The target is a bacterial DNA-binding protein of the YbaB/EbfC family: MFDKLKKLKQLKQIRDSVGGEKVEVLDQGVKVIINGQMQIQEIKLNSELSTEDQERILKDLINRAMSQIQMKIASKVSGMTGFGM

The starting nanobody, numbered sequentially along its chain, is: QVQLQQSGGGLVQAGGSLRLSCAASGRTFITILTGWFRQAPGKEREFVGGIVSVDGRTTYADSVRGRFTISRDDAKATVYLQMNSLKPEDTAVYYCATVVFSSSRGQNVPGLIWGQGTQVTVSS

Computed backbone of the complex, before any changes:
């Protein structure tokens, strides 16, 4: 059954298409970078902010980075997998 | 491991309606895209419609636009295909497919998972 070979080929295409993707988000000297495997690669804090402000900003940046990387992945993958997007 | 369980389907008269379900289960995962495809006897599998998980944006093949609607219930990790104004030409095996990332040993692994298929038969 060649369905197994199609699945393996599609998995490779997905992995390759997302492998180089990154998103960087920054606010008030706080930075988050997330990659195409949706792993956080970098967090930079700003020690001049209060702990409460750093926590609030970091939470917002992580959520924003997660949304942006997912949109990038969806765009790339839908074009190559026949999802018609 | 992530699995897709399809439900719904069956026999319906032309002009009728059916709702298909595609429920994802398994280890911790994030869904990127879910799509519906169909394959009629003797024909190639064709795209029906899809939904982007992060923003809920949908798209549909021209042949079903205005009659089929994709929706979701995030709490149940389920995507639905509401099929209205069904025609005999809609008779096919319907498949859902989902692009996911699942956690494995601290890494997010991409995958493309297919449901088992469900028969939809529309009688004249």
């Amino acid at each position: 059954m060649f369905d197994k070979l199609k699945k393996l080929k599609q998995l490779k295409q997905i992995r390759d298409s997302v492998g180089g993707e990154k998103v960087e988000v920054l606010d008030q000297g706080v930075k988050v970078i997330i990659n195409g495997q949706m792993q956080i690669q970098e967090i930079k804090l700003n020690s001049e902010l209060s702990t409460e402000d750093q926590e609030r900003i970091l939470k917002d940046l992580i959520n924003r980075a997660m949304s942006q990387i997912q949109m990038k992945i969806a765009s790339k993958v839908s074009g190559m997998t026949g999802f018609g997007m | 491991q992530v699995q897709l369980q399809q439900s719904g389907g069956g026999l319906v008269q032309a002009g009728g309606s059916l709702r298909l379900s595609c429920a994802a289960s398994g280890r911790t995962f994030i869904t990127i895209l879910t799509g519906w495809f169909r394959q009629a006897p003797g024909k190639e599998r064709e795209f029906v419609g899809g939904i982007v998980s992060v923003d809920g944006r949908t798209t549909y093949a021209d042949s079903v636009r205005g009659r089929f609607t994709i929706s979701r219930d995030d709490a149940k990790a389920t995507v639905y295909l509401q099929m209205n104004s069904l025609k005999p030409e809609d008779t096919a095996v319907y498949y859902c497919a989902t692009v996911v990332f699942s956690s494995s040993r601290g890494q997010n692994v991409p995958g493309l998972i297919w449901g088992q298929g469900t028969q939809v038969t529309v009688s004249s």

All structures and effects described here come from computation, and none has been measured experimentally.

Round 1 applies p.Ile30Val/p.Pro110Leu to the starting design, and predicted affinity rises. In CDR1, Val30 keeps the contact that isoleucine makes with target Met38. In CDR3, Pro110 lies against target Ile14 and Arg15, whereas Leu110 reaches Val18 on the same helix and hydrogen-bonds to Arg15 through its backbone. Binder Ile32 loses target Gln70, and binder Leu33 loses Val77 and Ser78. The new bond may outweigh these losses, although neither swap is tested alone. Both are carried forward.

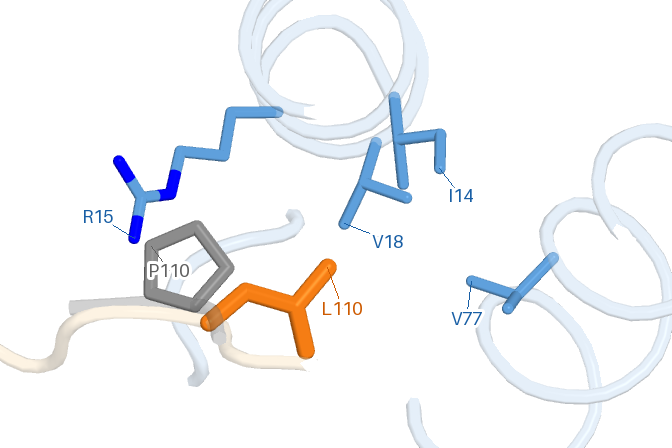
The p.Pro110Leu swap near target Ile14, Arg15, Val18 and Val77, with the old side chain gray, the new one orange and target residues blue. Here and below, any dashes link polar atoms that lie close in one sampled model; the text goes by what most predictions agree on, which may be fewer bonds.

In round 2, p.Asn108Asp ranks lower than the best design so far and is discarded. Asn108, in CDR3, forms a hydrogen bond with the backbone of Gln37 in a target loop, but Asp108 only grazes that residue. The two side chains have nearly the same shape, so the likely cause is the loss of the amide, which can donate a hydrogen bond where a carboxylate cannot.

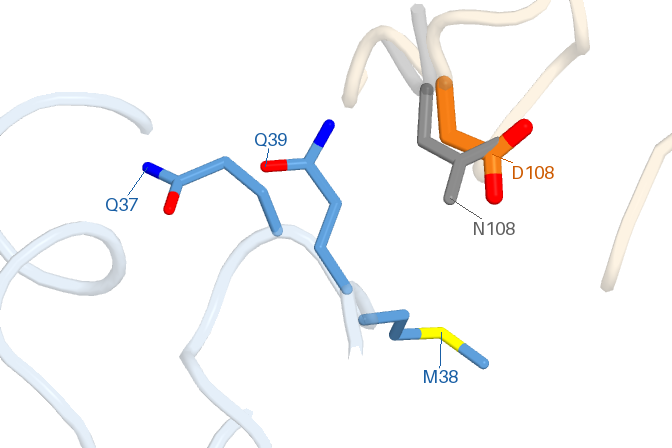
The p.Asn108Asp swap beside target Gln37, Met38 and Gln39.

Round 3 tests p.Asp55Glu, which is predicted to be harmless but brings no gain. Both acidic side chains sit in CDR2 at the fringe of target Met71, and the extra length adds no packing. Asp55 stays for now.

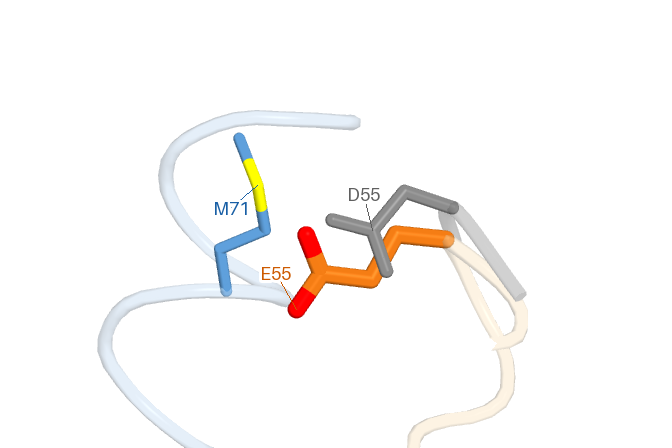
The p.Asp55Glu swap next to target Met71.

With p.Ile32Gly/p.Gly50Gln/p.Phe101Tyr/p.Gly111Asn in round 4, predicted affinity falls steeply. Beforehand, binder Ile32 rests on target Ile73 and Ala74, and binder Phe101 on Gln37, Met38 and Ile73. The binder's Gly50 lightly touches target Met85, as its Gly111 does Leu11 and Arg15. The variant cannot be placed reliably on the target, so its contacts are unknown. Removing a hydrophobic side chain at 32 or adding a hydroxyl at 101 could disturb the packing around Ile73, but no single swap can be blamed. The set is rejected.

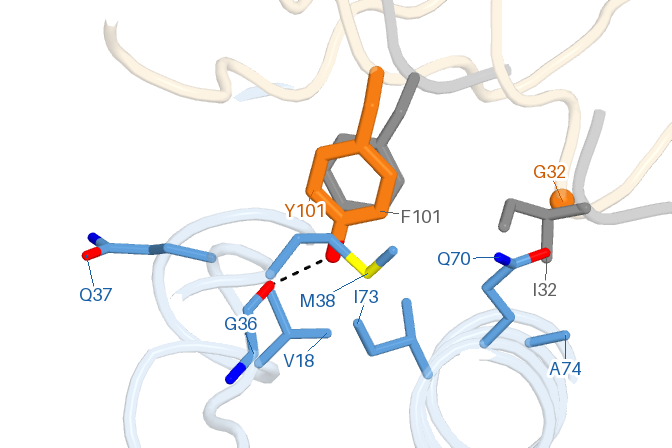
The p.Phe101Tyr and p.Ile32Gly swaps among target Gln37, Met38, Gln70, Ile73 and Ala74.

Round 5, p.Leu33Ser/p.Gly35Arg/p.Gly106Glu/p.Asn108Ile, ranks much lower and is also rejected. The nanobody adopts a different pose. In CDR1, Leu33 had packed against target Ala74 and Phe83, with Gly35 just brushing Phe83; now Ser33 and Arg35 both hydrogen-bond to the Phe83 backbone. In CDR3, position 106 loses its faint contact with target Gln39, and Ile108 lies against Leu11 and Arg15 in place of the bond to Gln37. The new polar contacts apparently do not compensate for the original arrangement.

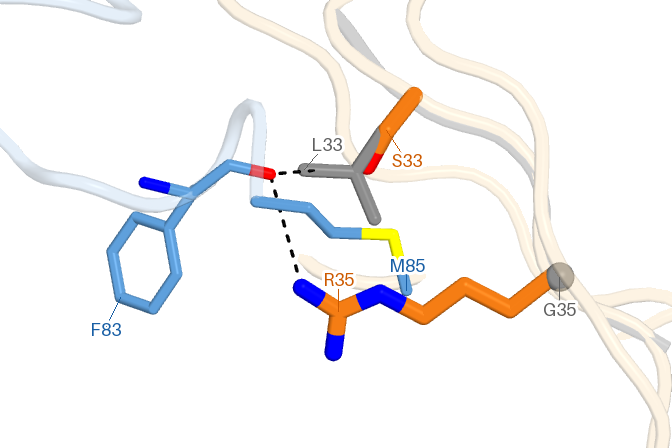
The p.Leu33Ser and p.Gly35Arg swaps near target Phe83 and Met85, with the old binder superimposed on the new pose.

The round 6 combination, p.Ile32Leu/p.Arg57Gly/p.Ala97Phe/p.Gly106Ile, is predicted to be very harmful and is dropped. Of the original binder residues, only Ile32 packs substantially, against target Ile73 and Ala74. Arg57, Ala97 and Gly106 are in marginal contact with target Met85, Phe83 and Gln39, respectively. No dependable pose emerges after the swaps. Crowding by the much larger side chains at 97 and 106 is plausible but unproven.

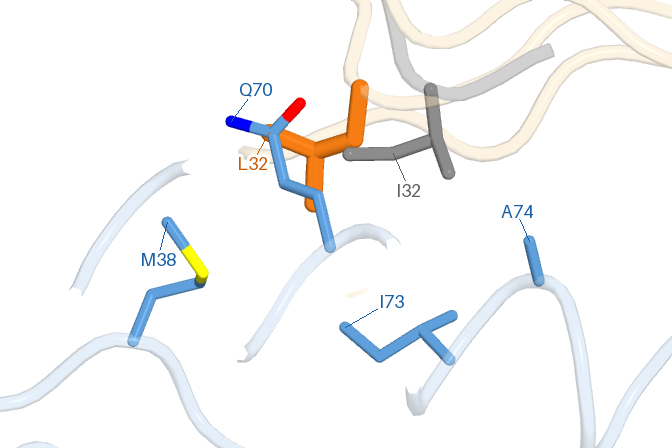
The p.Ile32Leu swap near target Met38, Gln70, Ile73 and Ala74.

In round 7, p.Gly35Leu alone makes predicted affinity fall sharply, and glycine is retained. Gly35 lies at the edge of target Phe83, while Leu35 only skims Val77 and Thr81. Binder Ile32, Leu33 and Leu110 gain contacts with target Gln70, Val77 and Arg15, respectively. However, the grip on the target's C-terminal loop loosens: binder Leu33 loses Phe83, Phe47 loses Gly84, and Val52 loses Met85. Glycine probably leaves room for this loop, a reading that also fits the result for the arginine-containing variant in round 5.

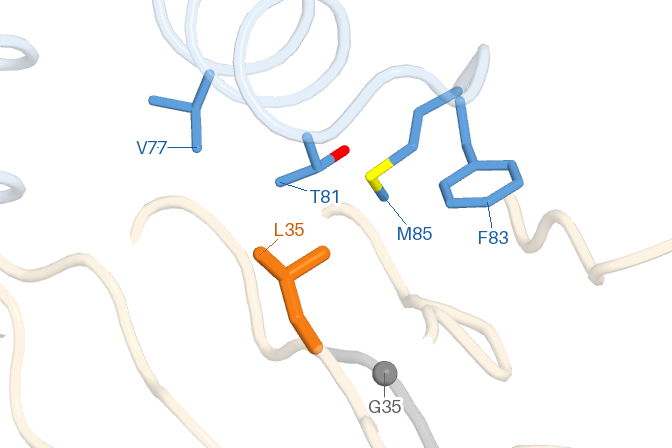
The p.Gly35Leu swap near target Val77, Thr81, Phe83 and Met85.

Round 8 introduces p.Gly111Glu, which is predicted to be helpful and joins the best design so far. Gly111, in CDR3, makes slight contact with target Leu11 and Arg15, and Glu111 remains in slight contact with Arg15. Elsewhere, binder Leu33 picks up target Val77 and Met85. A negative charge may suit this helix, which is rich in lysine and arginine, but no salt bridge appears and the contacts only partly explain the gain.

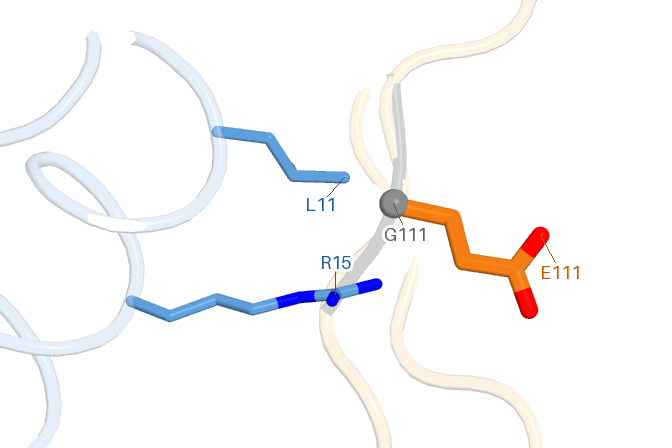
The p.Gly111Glu swap beside target Leu11 and Arg15.

The ranking hardly moves with p.Ser53Gly in round 9. Neither residue at this CDR2 position has a lasting contact with the target, and a new contact between binder Leu33 and target Ser78 brings no clear benefit. Serine is kept.

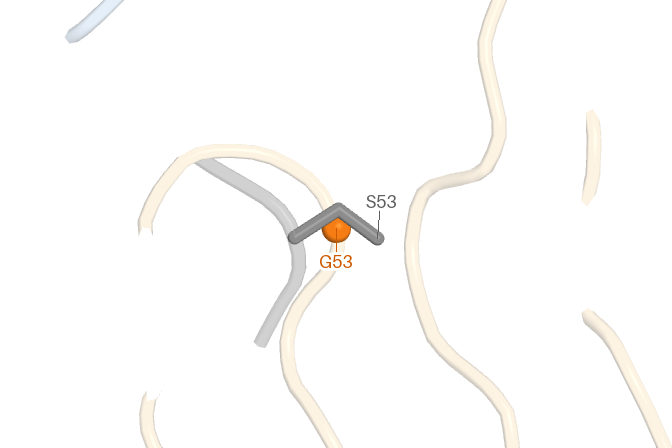
The p.Ser53Gly swap, with no target residue close enough to be drawn.

In round 10, p.Leu110Phe ranks far lower and is set aside. Phe110 keeps target Val18 and reaches Ile73, but the backbone bond to Arg15 disappears. Binder Phe101 loses its own contact with Ile73, Asn108 loses its bond to target Gln37, and Val30 leaves Gln70, while Leu33 gains Ser78. The aromatic ring seems to intrude on the space used by Phe101 and to unsettle CDR3, so greater hydrophobic bulk is no advantage here.

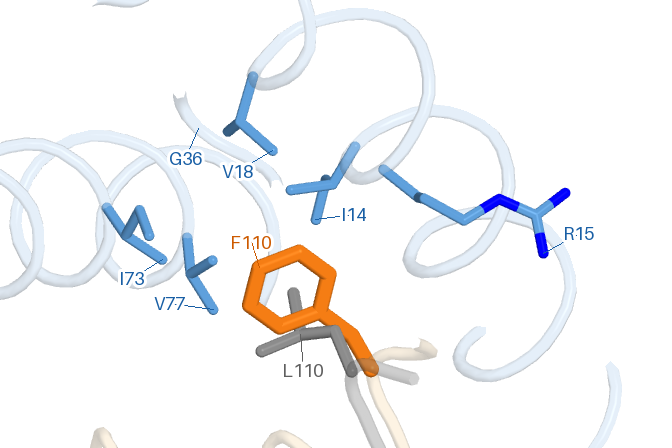
The p.Leu110Phe swap among target Ile14, Arg15, Val18 and Ile73.

Round 11 applies p.Val30Ile/p.Leu110Pro, and predicted affinity falls. This reverses round 1 with Glu111 now present. Ile30 touches target Met38 but lacks the Gln70 contact that Val30 has in the best design so far. Pro110 packs against target Ile14, Arg15 and Val18 without the backbone bond to Arg15, and binder Leu33 gains Ser78. The result again suggests that the bond matters more than broader packing, though the two positions still change together. Val30 and Leu110 remain.

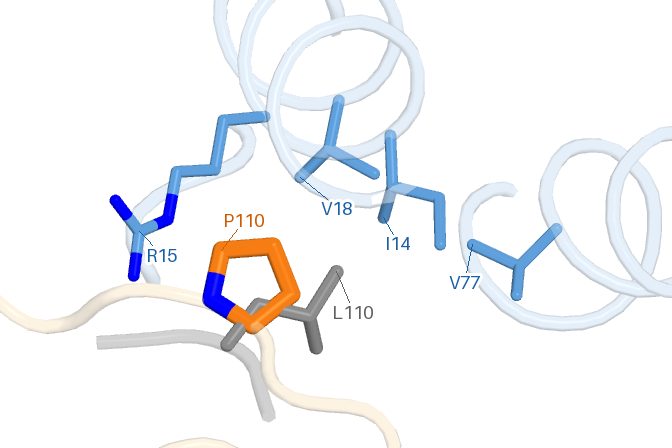
The p.Leu110Pro swap near target Ile14, Arg15, Val18 and Val77.

In round 12, p.Val99Ile/p.Phe101Ile is predicted to be harmless. Both positions are in CDR3. Ile99 keeps valine's contact with target Val77 but not with Phe83, and Ile101 keeps Met38 while giving up Gln37 and Ile73. Binder Asn108 now packs against target Gln37, and Leu110 against Ile14, which may offset the losses. An aromatic ring at 101 thus seems dispensable in this pairing, but without a gain the pair is not adopted.

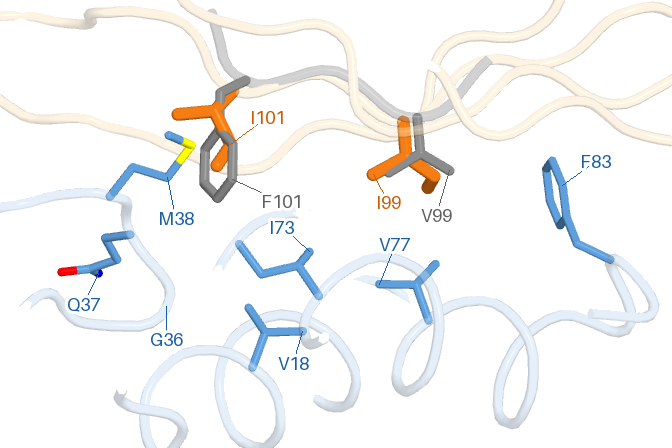
The p.Phe101Ile and p.Val99Ile swaps near target Gln37, Met38, Ile73, Val77 and Phe83.

Round 13 tests p.Leu33Gly, which is predicted to be harmful. Binder Leu33 spans target Ala74 and Val77 on a helix and Phe83 and Met85 in the following loop. Gly33 retains only a trace of contact with Phe83, and a new contact between framework Phe47 and target Gly82 does not make up the difference. Leucine probably fills a hydrophobic gap between helix and loop, which the serine of round 5 would also fill poorly. It is retained.

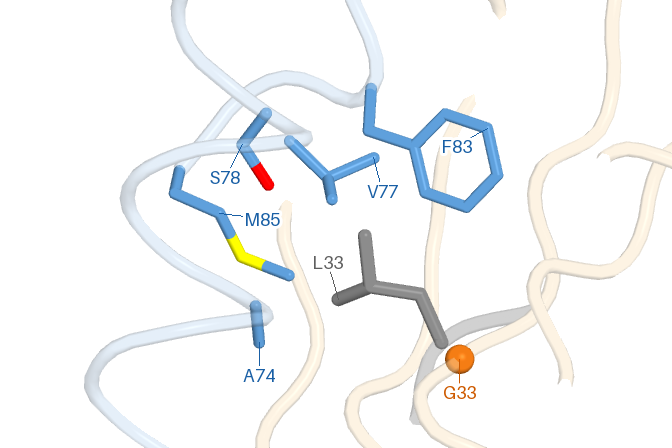
The p.Leu33Gly swap among target Ala74, Val77, Ser78, Phe83 and Met85.

With p.Ile51Met/p.Leu110His in round 14, the design ranks much lower, and neither swap is kept. Position 51, in CDR2, stays at the margin of target Met85. His110 contacts target Ile14, Val18 and Ile73 but lacks the backbone bond to Arg15. Binder Val30 loses target Gln70, Val99 loses Val77, and Leu33 exchanges Met85 for Ser78. The resemblance to round 10 points to the ring at 110, although a contribution from Met51 cannot be excluded.

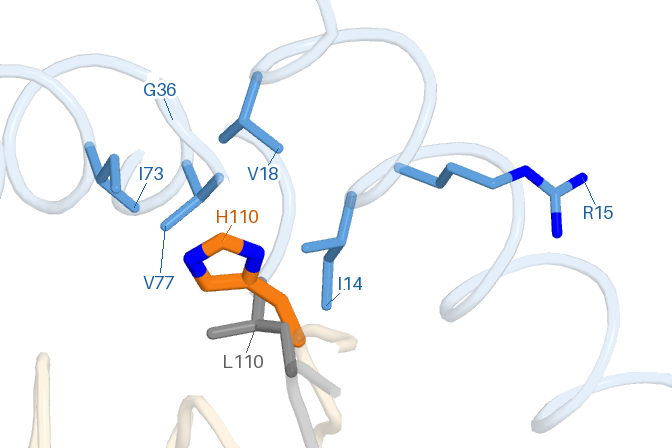
The p.Leu110His swap among target Ile14, Arg15, Val18 and Ile73.

Round 15 combines p.Val52Ile/p.Asp55Asn/p.Ser103Arg/p.Ser104Glu, and predicted affinity rises. In CDR2, Ile52 keeps valine's contacts with target Ala74 and Met85 and extends to Met71. Asn55 also packs against Met71, which aspartate only grazes. In CDR3, neither serine has a stable target contact; Arg103 just reaches target Gln39, and Glu104 stays clear. Framework Phe47 gains target Met85, while binder Leu33 loses Val77 and Met85. A longer aliphatic side chain and a neutral amide plausibly suit the nonpolar Met71, but the gain belongs to the set as a whole. All four swaps are carried forward.

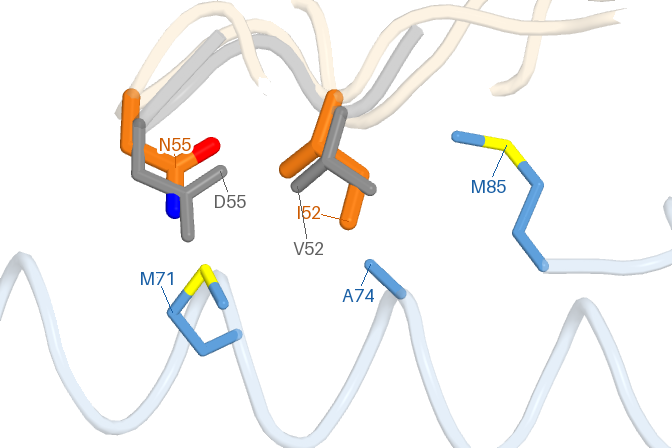
The p.Val52Ile and p.Asp55Asn swaps near target Met71, Ala74 and Met85.

In round 16, p.Thr28Ala/p.Thr34Ser leaves predicted affinity essentially unchanged and is not adopted. In CDR1, position 28 has no persistent target contact with either side chain, and position 34 stays on the periphery of target Phe83. Binder Phe47 loses target Met85 at no evident cost.

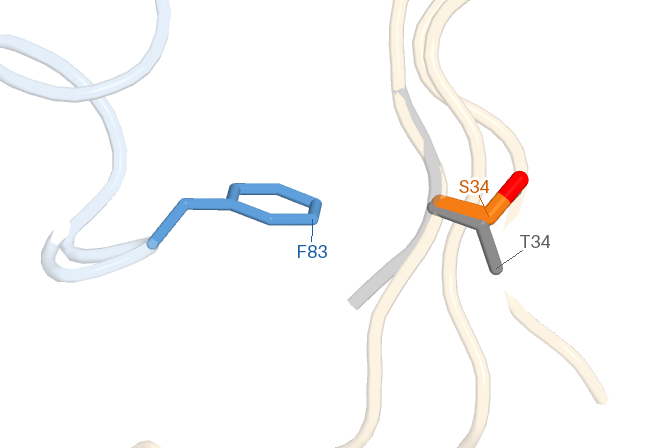
The p.Thr34Ser swap next to target Phe83.

Round 17, p.Ser53Gly/p.Arg105Gly, ranks level with the best design so far, which stands. Neither binder position engages the target consistently before or after, which probably explains why even removing a long, charged side chain is tolerated. Binder Ile52 loses target Ala74 without a clear penalty.

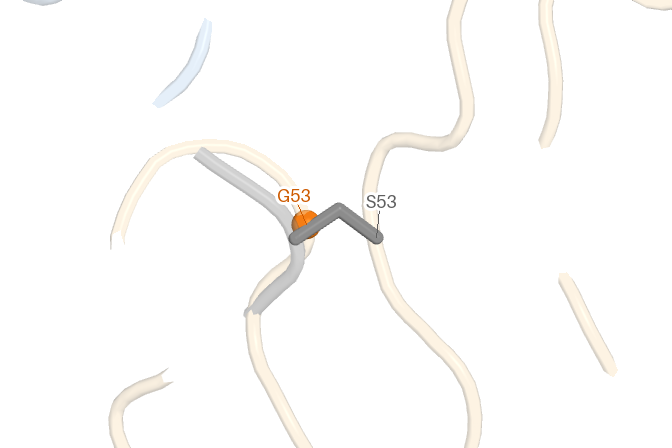
The p.Ser53Gly swap, shown without target residues because none lies close enough.

The pairing p.Thr34Ser/p.Arg105Gly in round 18 is predicted to be harmless and is not carried forward. Ser34 brushes target Phe83 as threonine does, position 105 remains out of steady contact, and binder Phe47 again loses target Met85. Neither original side chain appears to contribute much.

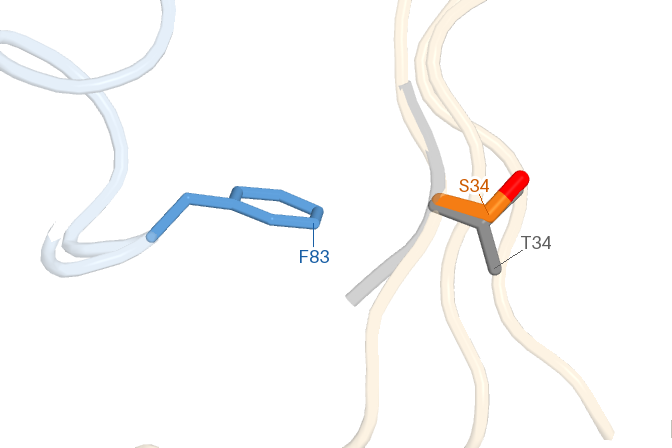
The p.Thr34Ser swap at the edge of target Phe83.

In round 19, p.Thr34Ser/p.Val99Ala makes little difference to the ranking and is not taken up. Ser34 again only skims target Phe83. Ala99 gives up most of valine's packing against target Val77, but binder Leu33 gains that contact and may compensate. Binder Phe47 loses target Met85, and Leu112 loses Phe83. Together with round 12, this suggests that position 99 accepts aliphatic side chains of several sizes.

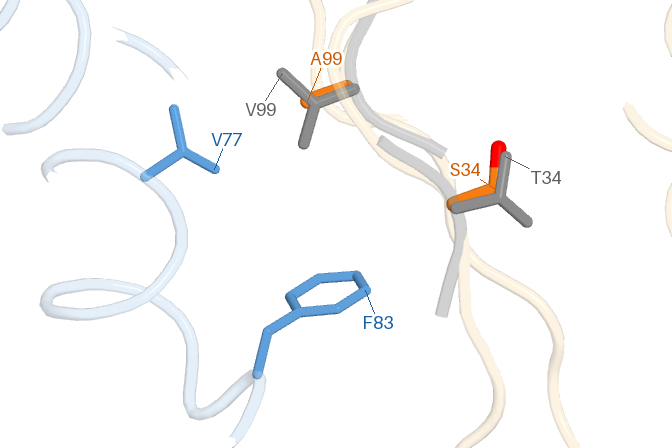
The p.Val99Ala and p.Thr34Ser swaps near target Val77 and Phe83.

The best design overall comes from round 15 and carries p.Ile30Val/p.Val52Ile/p.Asp55Asn/p.Ser103Arg/p.Ser104Glu/p.Pro110Leu/p.Gly111Glu. It ranks far higher than the starting nanobody, and its interface is predicted with confidence.

Its sequence is: QVQLQQSGGGLVQAGGSLRLSCAASGRTFVTILTGWFRQAPGKEREFVGGIISVNGRTTYADSVRGRFTISRDDAKATVYLQMNSLKPEDTAVYYCATVVFSRERGQNVLELIWGQGTQVTVSS

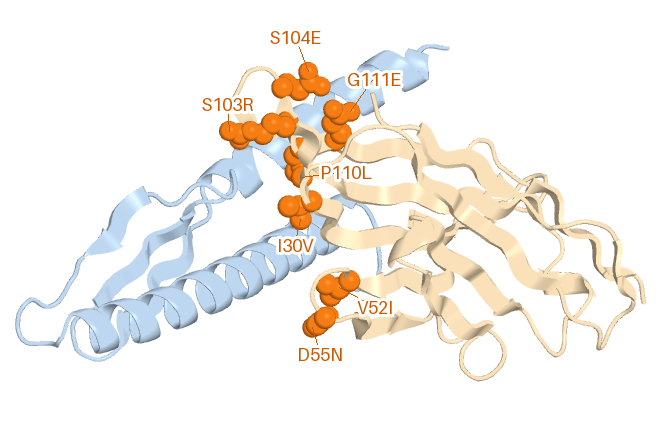
The whole final complex, with the target pale blue, the binder pale orange and side chains that differ from the start as orange spheres.

The predictions favor a mostly hydrophobic binder surface that covers the target helix from Ser67 to Val77 and holds the loop from Gly82 to Met85. Aliphatic binder residues at 30, 32, 52 and 54 cover the helix, with a neutral Asn55 beside target Met71. Leu33 links target Ala74 to Phe83, while framework Phe37 and Phe47, together with Thr59 and Leu112, surround the loop. Glycine at binder position 35 appears to leave this loop the room it needs.

In CDR3, the predictions favor a hydrophobic residue at 101 against target Met38, asparagine at 108 for the bond to the Gln37 backbone, leucine at 110 for packing on Val18 and a backbone bond to Arg15, and glutamate at 111 near Arg15. Binder positions 28, 34, 53, 99 and 105 tolerate the smaller residues tried, without benefit. The changes to avoid are removing the side chain at 33, adding bulk at 35, replacing the amide at 108 with an acid, and placing a ring at 110, where every variant containing phenylalanine, histidine or proline lacks the bond to Arg15 and ranks lower.